User: The target is the bacterial large ribosomal subunit protein uL18, and the starting design is a 67-residue minibinder.

Target: MPKVDRDKRRKIRHKRIRSNIRGTSNKPRVYVKKSNRHIYAQAIDDIHNETIAATSSLSPEIDEEVDNATIENAKKVGSLMASELLEEGYEKIVFDRGGYPYHGQVKALADQMREEGLDF

Starting design: SEFERILREFKEALEQAESAREGYRAFQRAMKALGRSKSRPPYEFMLQLEEALIEFYRRLRARLAQQ

In silico complex, binder last:
Amino acid sequence: MPKVDRDKRRKIRHKRIRSNIRGTSNKPRVYVKKSNRHIYAQAIDDIHNETIAATSSLSPEIDEEVDNATIENAKKVGSLMASELLEEGYEKIVFDRGGYPYHGQVKALADQMREEGLDF
Amino acid sequence: SEFERILREFKEALEQAESAREGYRAFQRAMKALGRSKSRPPYEFMLQLEEALIEFYRRLRARLAQQ
């Protein structure tokens, strides 16, 4: 059997998700990506092909731990993204799980953004 | 390539950065530049950005600890 390429499968799932959602200038798309050790979020205006905000568990405001890709760190990334977007005057977003299952770190990031006041 | 240019400019900005926040803001600019690209970056490129920032944080911490 051929070896499964998880990153390629994630990209296929993400392409399918993208066909159903788009960010705009008033309601940016918040896109999640994970690496082996870190989690990222970007707020994107798909109309103008512009990234409005970018956050990561690499932020100096997030304490480093032995395991850098944790639920707690995902919540902090969500909080930082929400803070930046709210400060810029955005209230509504479209959440893009990036082809990842909606649980664990991805869910924690999204839940925290809602708790901070983003509407989605 | 455009990805190599973004990485080079990021590393140059890290050379100028005097704090963790300045380094992280350079990282945010690199991420925003990638968002303006029509092509998705290779996975290895994302790892290079990560490693450069982590290495910057490590060197910064070591320098401050010697003061």

How does the design sit?

Model: Every structure and binding effect here is computed, not measured. The binder's second and third helices gather around a target loop, with binder Tyr24, Phe27, Glu50, Leu53, Ile54 and Tyr57 all meeting target Leu58. Nearby, binder Arg21 forms a salt bridge with target Glu61. Binder Gln28, Met31 and Lys32 extend the interface along the target's strands.

User: Does F27V+E50Q retain, exceed or fall short of the starting design's binding?

Model: It is predicted to fall far short, with no reliable placement. Binder Phe27 rests against target Tyr40 and Leu58, while binder Glu50 hydrogen-bonds to target Ser35 and Tyr40. Valine offers less surface and glutamine removes the charge, so either could be responsible. The start remains our reference, the best design so far.

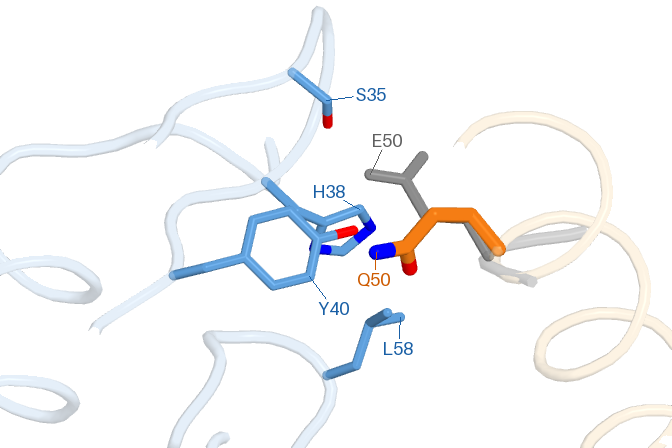
E50Q overlaid on the reference pose, with the old side chain gray, the new one orange, and target Ser35, His38, Tyr40 and Leu58 blue. In every panel, a dashed line is a polar contact in that particular model; the discussion ignores those that don't recur across predictions.

User: Is A20I+M46E+R61V affinity-enhancing, affinity-reducing or neutral?

Model: Strongly affinity-reducing in the prediction, so it is dropped. Binder Ala20 sits against target Pro60, where isoleucine may be too bulky. Binder Met46 and Arg61 only graze target Lys33 and Glu64, respectively. The mutant has no dependable pose, leaving the cause open.

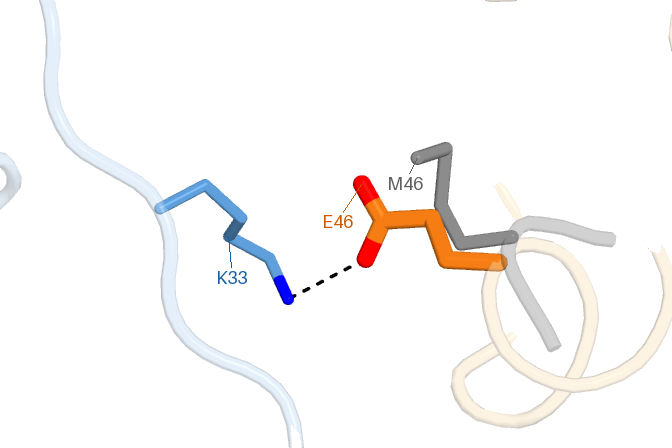
M46E with target Lys33.

User: Is Y24E+R36L+Y43F harmful or helpful to the complex?

Model: Very harmful, as modelled, and the reference stands. Binder Tyr24 lies across target Leu58, Ser59 and Pro60 and hydrogen-bonds to the Ser56 backbone. Glutamate probably suits that surface poorly, though the mutant cannot be placed with confidence. Binder Arg36, whose backbone bonds to target Asn49, and the lightly contacting Tyr43 change too, so the blame cannot be assigned.

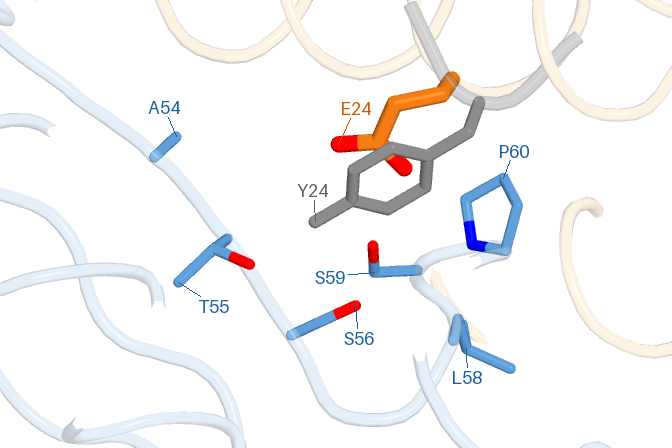
Y24E with target Ser56, Leu58, Ser59 and Pro60.

User: What is the impact of R21V+E50S+Y57W on binding strength?

Model: Predicted strength decreases sharply, and nothing is kept. Valine cannot replace binder Arg21's salt bridge, serine may be too short to reach target Ser35 and Tyr40, and tryptophan lacks the hydroxyl of binder Tyr57, which bonds to the target's Leu58 backbone. No clear pose emerges to test these explanations.

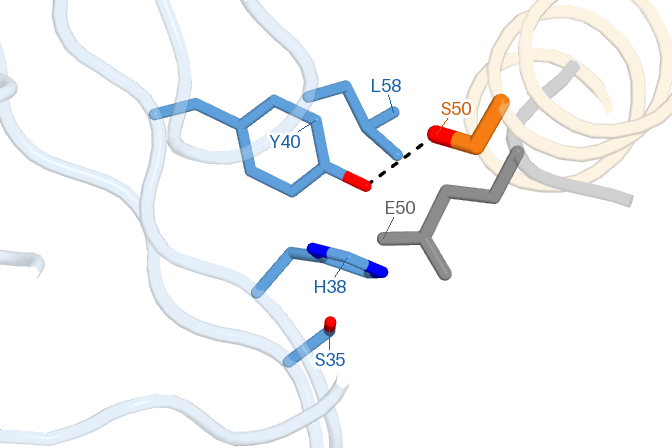
E50S with target Ser35, His38, Tyr40 and Leu58.

User: Frankly, is R36F+Y43L+L64E bad news for binding?

Model: No, good news: predicted binding rises, and this mutant becomes the reference. Binder position 36 trades its backbone bond to target Asn49 for contact with target Tyr31 and Gln42, a plausible resting place for an aromatic ring. Binder Leu43 and Glu64 make no lasting contact, while binder Met46 now meets target Tyr40. The contacts suggest a role for Phe36, but no mutation is isolated.

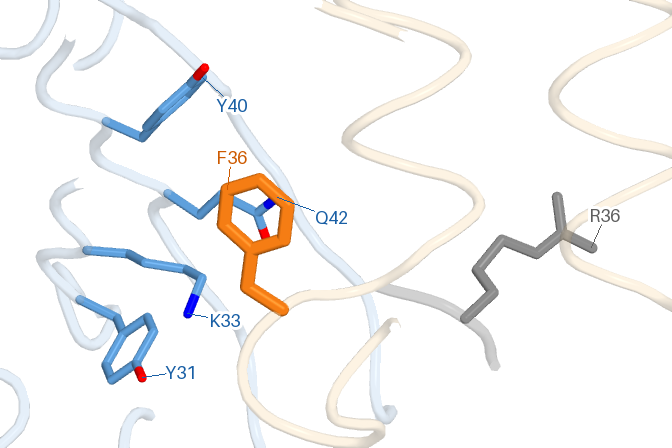
R36F with target Tyr31, Lys33, Tyr40 and Gln42, the old binder overlaid on the new pose.

User: Does E50Q+Y57W+R58K retain, exceed or fall short of this reference's binding?

Model: Its computed binding falls far short, and it is discarded. Binder Arg58 has no stable target partner, so suspicion falls on the hydrogen bonds from binder Glu50 to target Ser35 and Tyr40, and from binder Tyr57 to target Leu58. The mutant's own placement is uncertain.

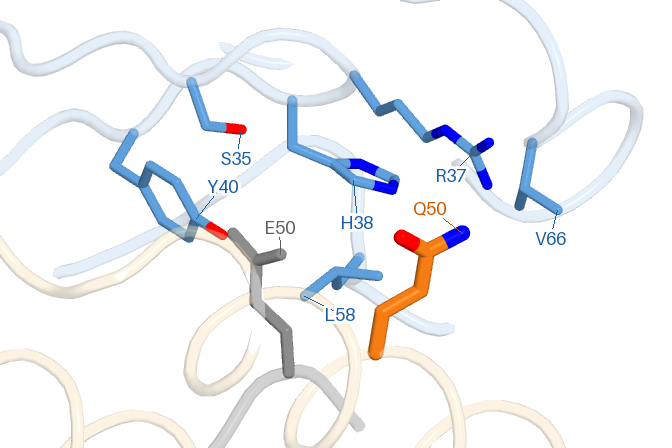
E50Q with target Ser35, Arg37, His38, Tyr40 and Leu58.

User: How would you classify the affinity effect of F27E+S37Q?

Model: Predicted to be strongly affinity-reducing, so the reference holds. Binder Ser37 only brushes target Arg29 and Ile44, whereas binder Phe27 covers target Tyr40 and Leu58. Burying a charge there is probably costly, although no trustworthy pose shows it.

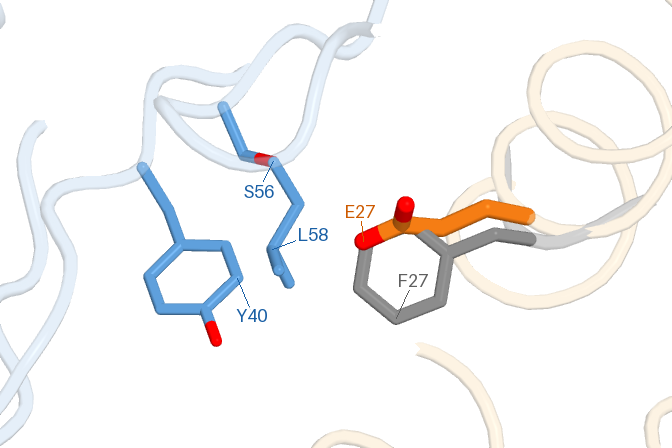
F27E overlaid on the reference pose, with target Tyr40, Ser56 and Leu58.

User: Does S39D+I54V harm or help the complex?

Model: It helps in the prediction, and both mutations carry forward. Binder position 39 has no persistent contact before or after, and Val54 only skims target Leu58, where isoleucine sat more closely. Elsewhere, binder Lys32 gains contact with target Ala54, and binder Leu43 with target Ser35. The mutated residues' own contacts don't explain the gain.

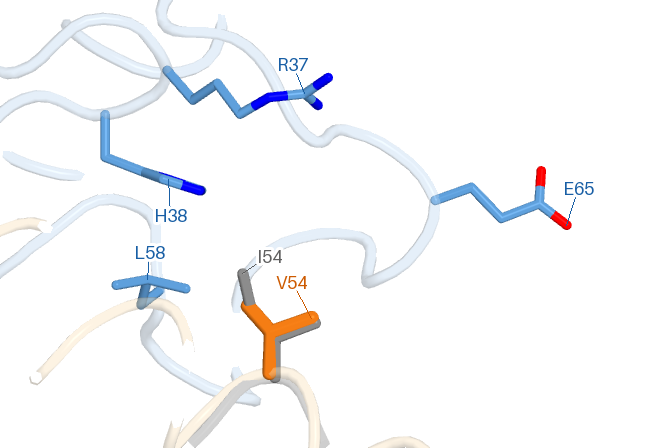
I54V with target Arg37, His38, Leu58 and Glu65.

User: How does K32R+S37F affect binding strength?

Model: Modelled strength is about the same, so the reference stays. Binder Phe37 lies against target Tyr31, Tyr40 and Gln42, replacing serine's backbone bonds to target Tyr31 and Lys33. However, binder Phe36 loses target Tyr31, and binder Arg32 only grazes target Thr51, where lysine met Thr51, Ala53 and Ala54. Gains and losses may cancel.

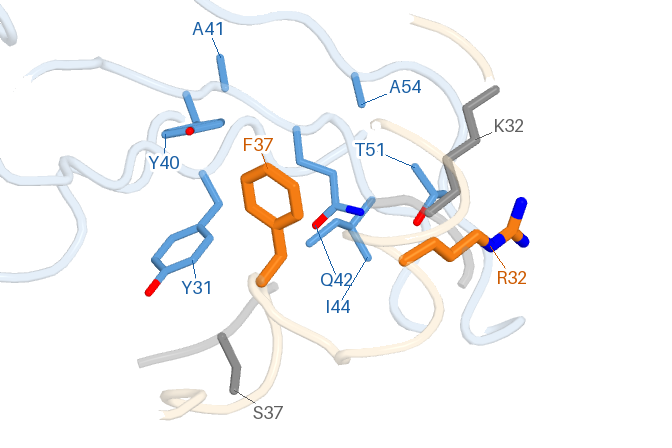
S37F and K32R with target Tyr31, Tyr40, Gln42, Thr51 and Ala54.

User: Does Q28N+K32R+Y57L match, beat or trail the reference?

Model: It trails far behind in predicted binding and is set aside, with no settled pose. Asparagine may not reach the target's Ala54 backbone as binder Gln28 does, and leucine cannot reproduce binder Tyr57's hydrogen bond. K32R also appears in the preceding neutral mutant, making it a weaker suspect.

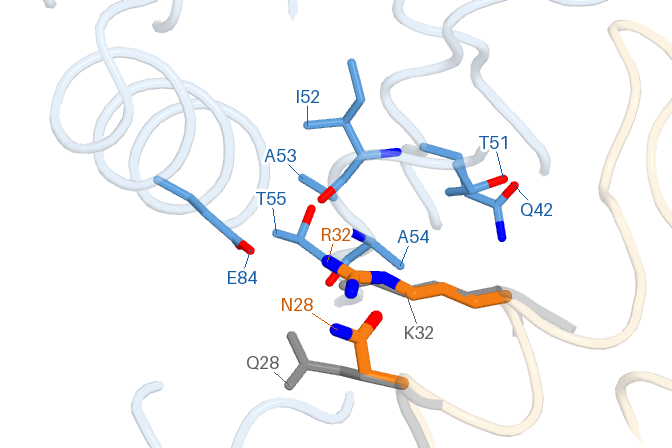
K32R and Q28N overlaid on the reference pose, with target Thr51, Ala53 and Ala54.

User: Would you class Y24Q+L53Y+R61K as enhancing, reducing or neutral for affinity?

Model: Expected affinity is greatly reduced, and the reference is unchanged. Glutamine removes binder Tyr24's ring from the target loop, tyrosine at 53 may crowd target Leu58, and lysine may alter the salt bridge binder Arg61 now makes with target Glu64. Without a credible pose, these remain inferences.

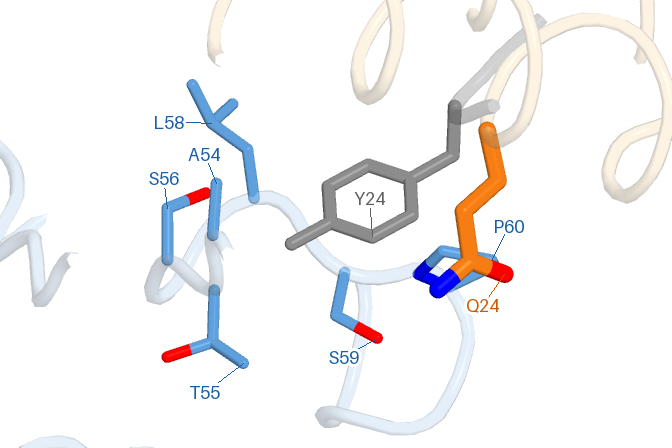
Y24Q overlaid on the reference pose, with target Ser56, Leu58, Ser59 and Pro60.

User: Is A20G+F36H+E50R harmful or helpful?

Model: Very harmful by prediction, so it is not kept. Glycine removes binder Ala20's methyl beside target Pro60, and histidine puts a more polar ring by target Tyr31 and Tyr40. Arginine reverses the charge of binder Glu50, the partner of target Ser35 and Tyr40. Any of these could explain why the mutant finds no convincing position.

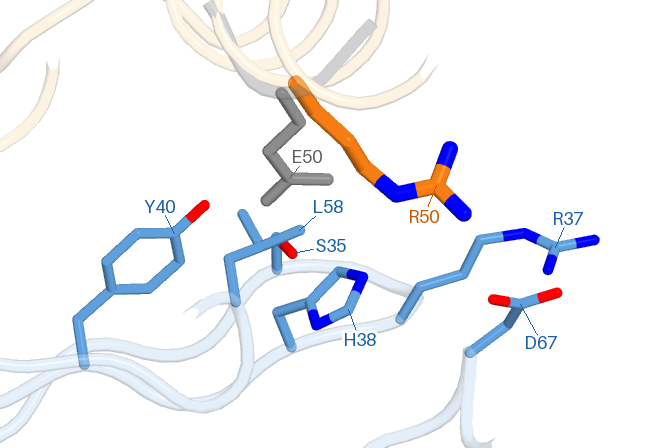
E50R overlaid on the reference pose, with target Ser35, Arg37, His38 and Tyr40.

User: What does Q28L+P42G+F45E do to binding strength?

Model: Predicted strength increases greatly, making this the new reference. Binder Leu28 rests on target Ala54 in place of glutamine's hydrogen bond. Binder Gly42 just brushes target Lys11, and position 45 still has no regular contact. The striking change is at binder Asp39, which gains a salt bridge with target Arg10 and a hydrogen bond to His14. Replacing rigid proline with glycine may let the loop reach them, but the three mutations share the credit.

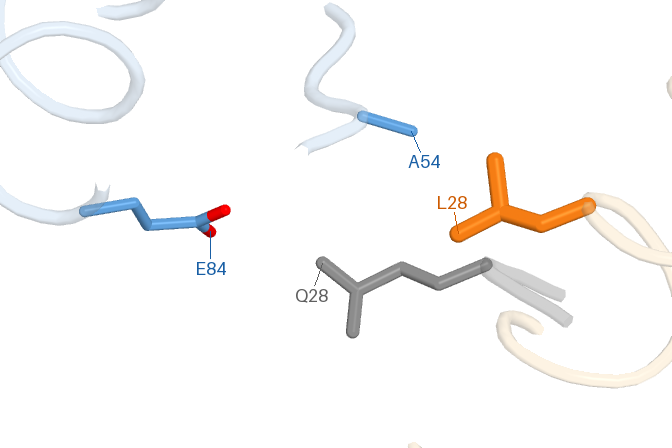
Q28L with target Ala54 and Glu84.

User: Honestly, is Y24F+E50R bad news for binding?

Model: Yes, predicted binding suffers badly, and the reference stands. Binder Phe24 keeps its contacts with target Leu58, Ser59 and Pro60 but, lacking the hydroxyl, loses the hydrogen bonds to Ser56. Binder Arg50 gives up the bonds to target Ser35 and Tyr40 and brings a positive charge close to target Arg37. Both changes plausibly hurt.

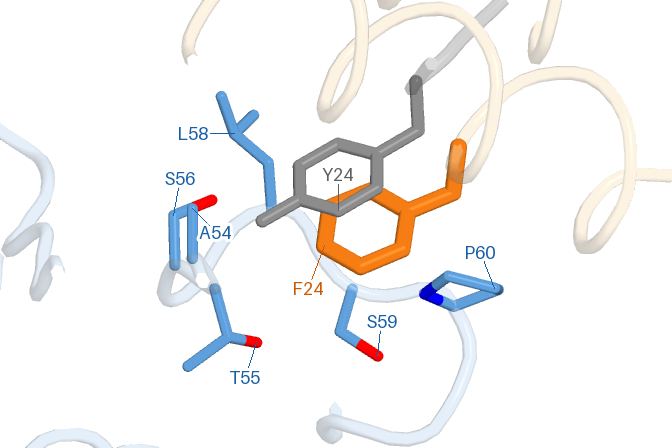
Y24F with target Ser56, Leu58, Ser59 and Pro60.

User: Does L28Q+D39E+L43Y retain, exceed or fall short of the reference's binding?

Model: It is computed to fall far short and is dropped. Binder Asp39 forms salt bridges with target Arg10 and Lys33 and hydrogen bonds with His14 and Tyr31. Glutamate holds none of these in the shifted pose, suggesting that length matters as well as charge. Binder Gln28 regains its bond to target Ala54, and position 43 moves from target Lys3 and Asp7 to Lys33, so these mutations may contribute.

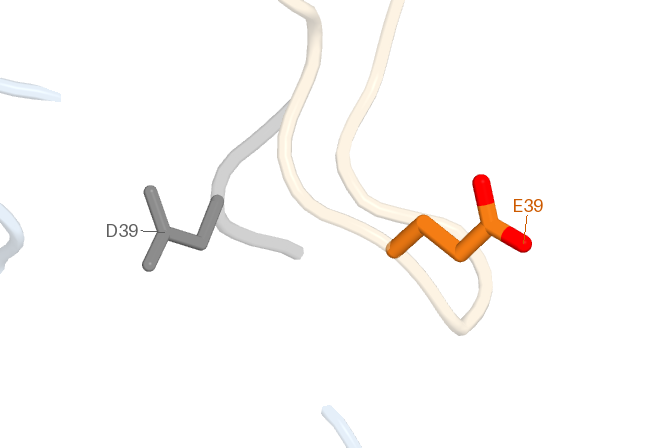
D39E, the old binder overlaid on the new pose, with no target residue near enough to draw.

User: Is F36L+D39S affinity-enhancing, affinity-reducing or neutral?

Model: Strongly affinity-reducing, as modelled, so neither mutation is kept. The pose shifts, and binder Leu36 leaves the ring's site on target Tyr31, Lys33, Tyr40 and Gln42, merely grazing target Asn49 and Glu50. Binder Ser39, uncharged, holds no lasting contact. The loop appears to lose both anchors.

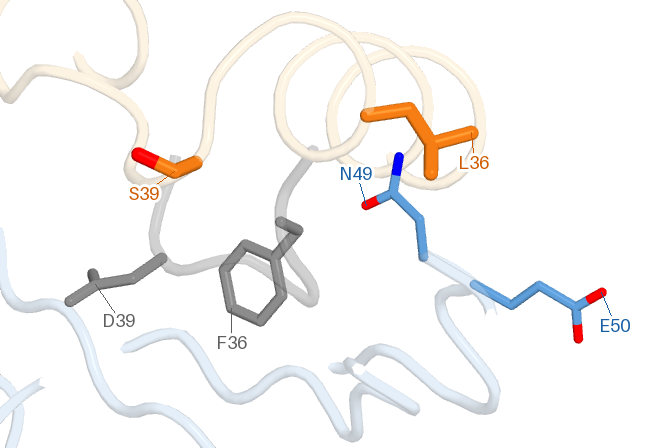
D39S and F36L with target Asn49 and Glu50, the old binder overlaid on the new pose.

User: Is L28M+D39T+L43F harmful or helpful to the complex?

Model: Predicted to be very harmful, and it is not adopted. Binder Met28 touches target Ala54 and Thr55, and binder Phe43 meets target Ser35 instead of Lys3 and Asp7. Binder Thr39 loses aspartate's whole polar network. That is a likely cause, since glutamate and serine lose it too, though always alongside other mutations.

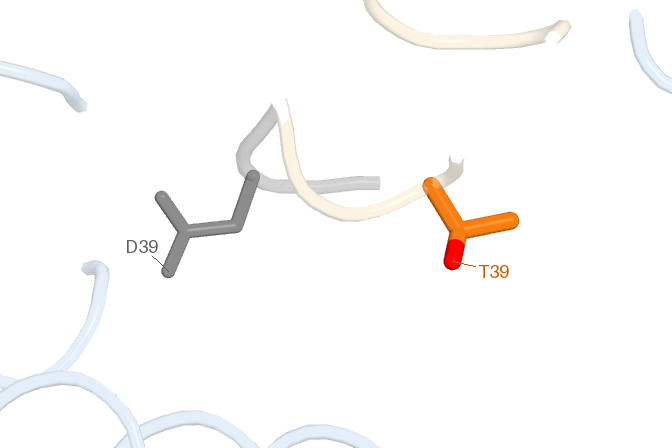
D39T, the old binder overlaid on the new pose, with no target residue near enough to draw.

User: Which design comes out best overall?

Model: The one carrying Q28L+R36F+S39D+P42G+Y43L+F45E+I54V+L64E, predicted to bind far better than the start, with a confidently modelled interface.

Final design: SEFERILREFKEALEQAESAREGYRAFLRAMKALGFSKDRPGLEEMLQLEEALVEFYRRLRAREAQQ

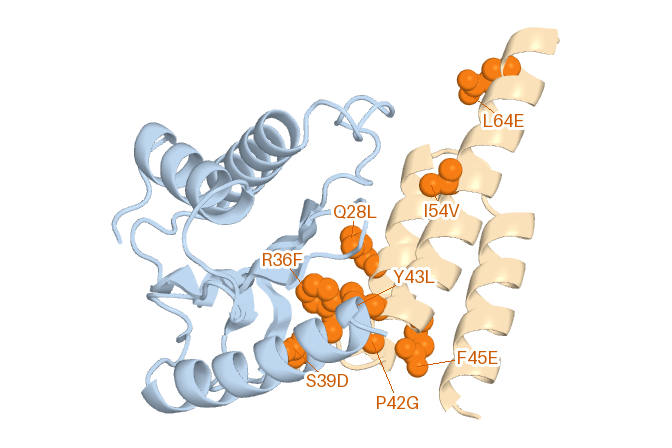
The final complex, with the target pale blue, the binder pale orange, and side chains that differ from the start as orange spheres.

User: What does this target want from a binder?

Model: The predictions favor aromatic and nonpolar side chains around target Leu58 and Pro60: binder Ala20, Tyr24, Phe27, Leu53 and Tyr57, with both tyrosines also supplying hydrogen bonds. They favor binder Glu50 facing target Ser35 and Tyr40, and binder Leu28 on target Ala54, with binder Arg21 and Arg61 pairing with target Glu61 and Glu64.

In the binder's loop, they favor a phenyl ring at 36 against target Tyr31 and Tyr40, and a short acid at 39 between target Arg10 and Lys33, perhaps helped by glycine at 42.

They argue against putting polar residues in place of the rings at binder 24 and 27, placing a positive charge near target Arg37, or replacing binder Glu50, Tyr57 or an engaged Asp39, even with similar residues. Every mutant combines mutations, so each single-position preference is an inference.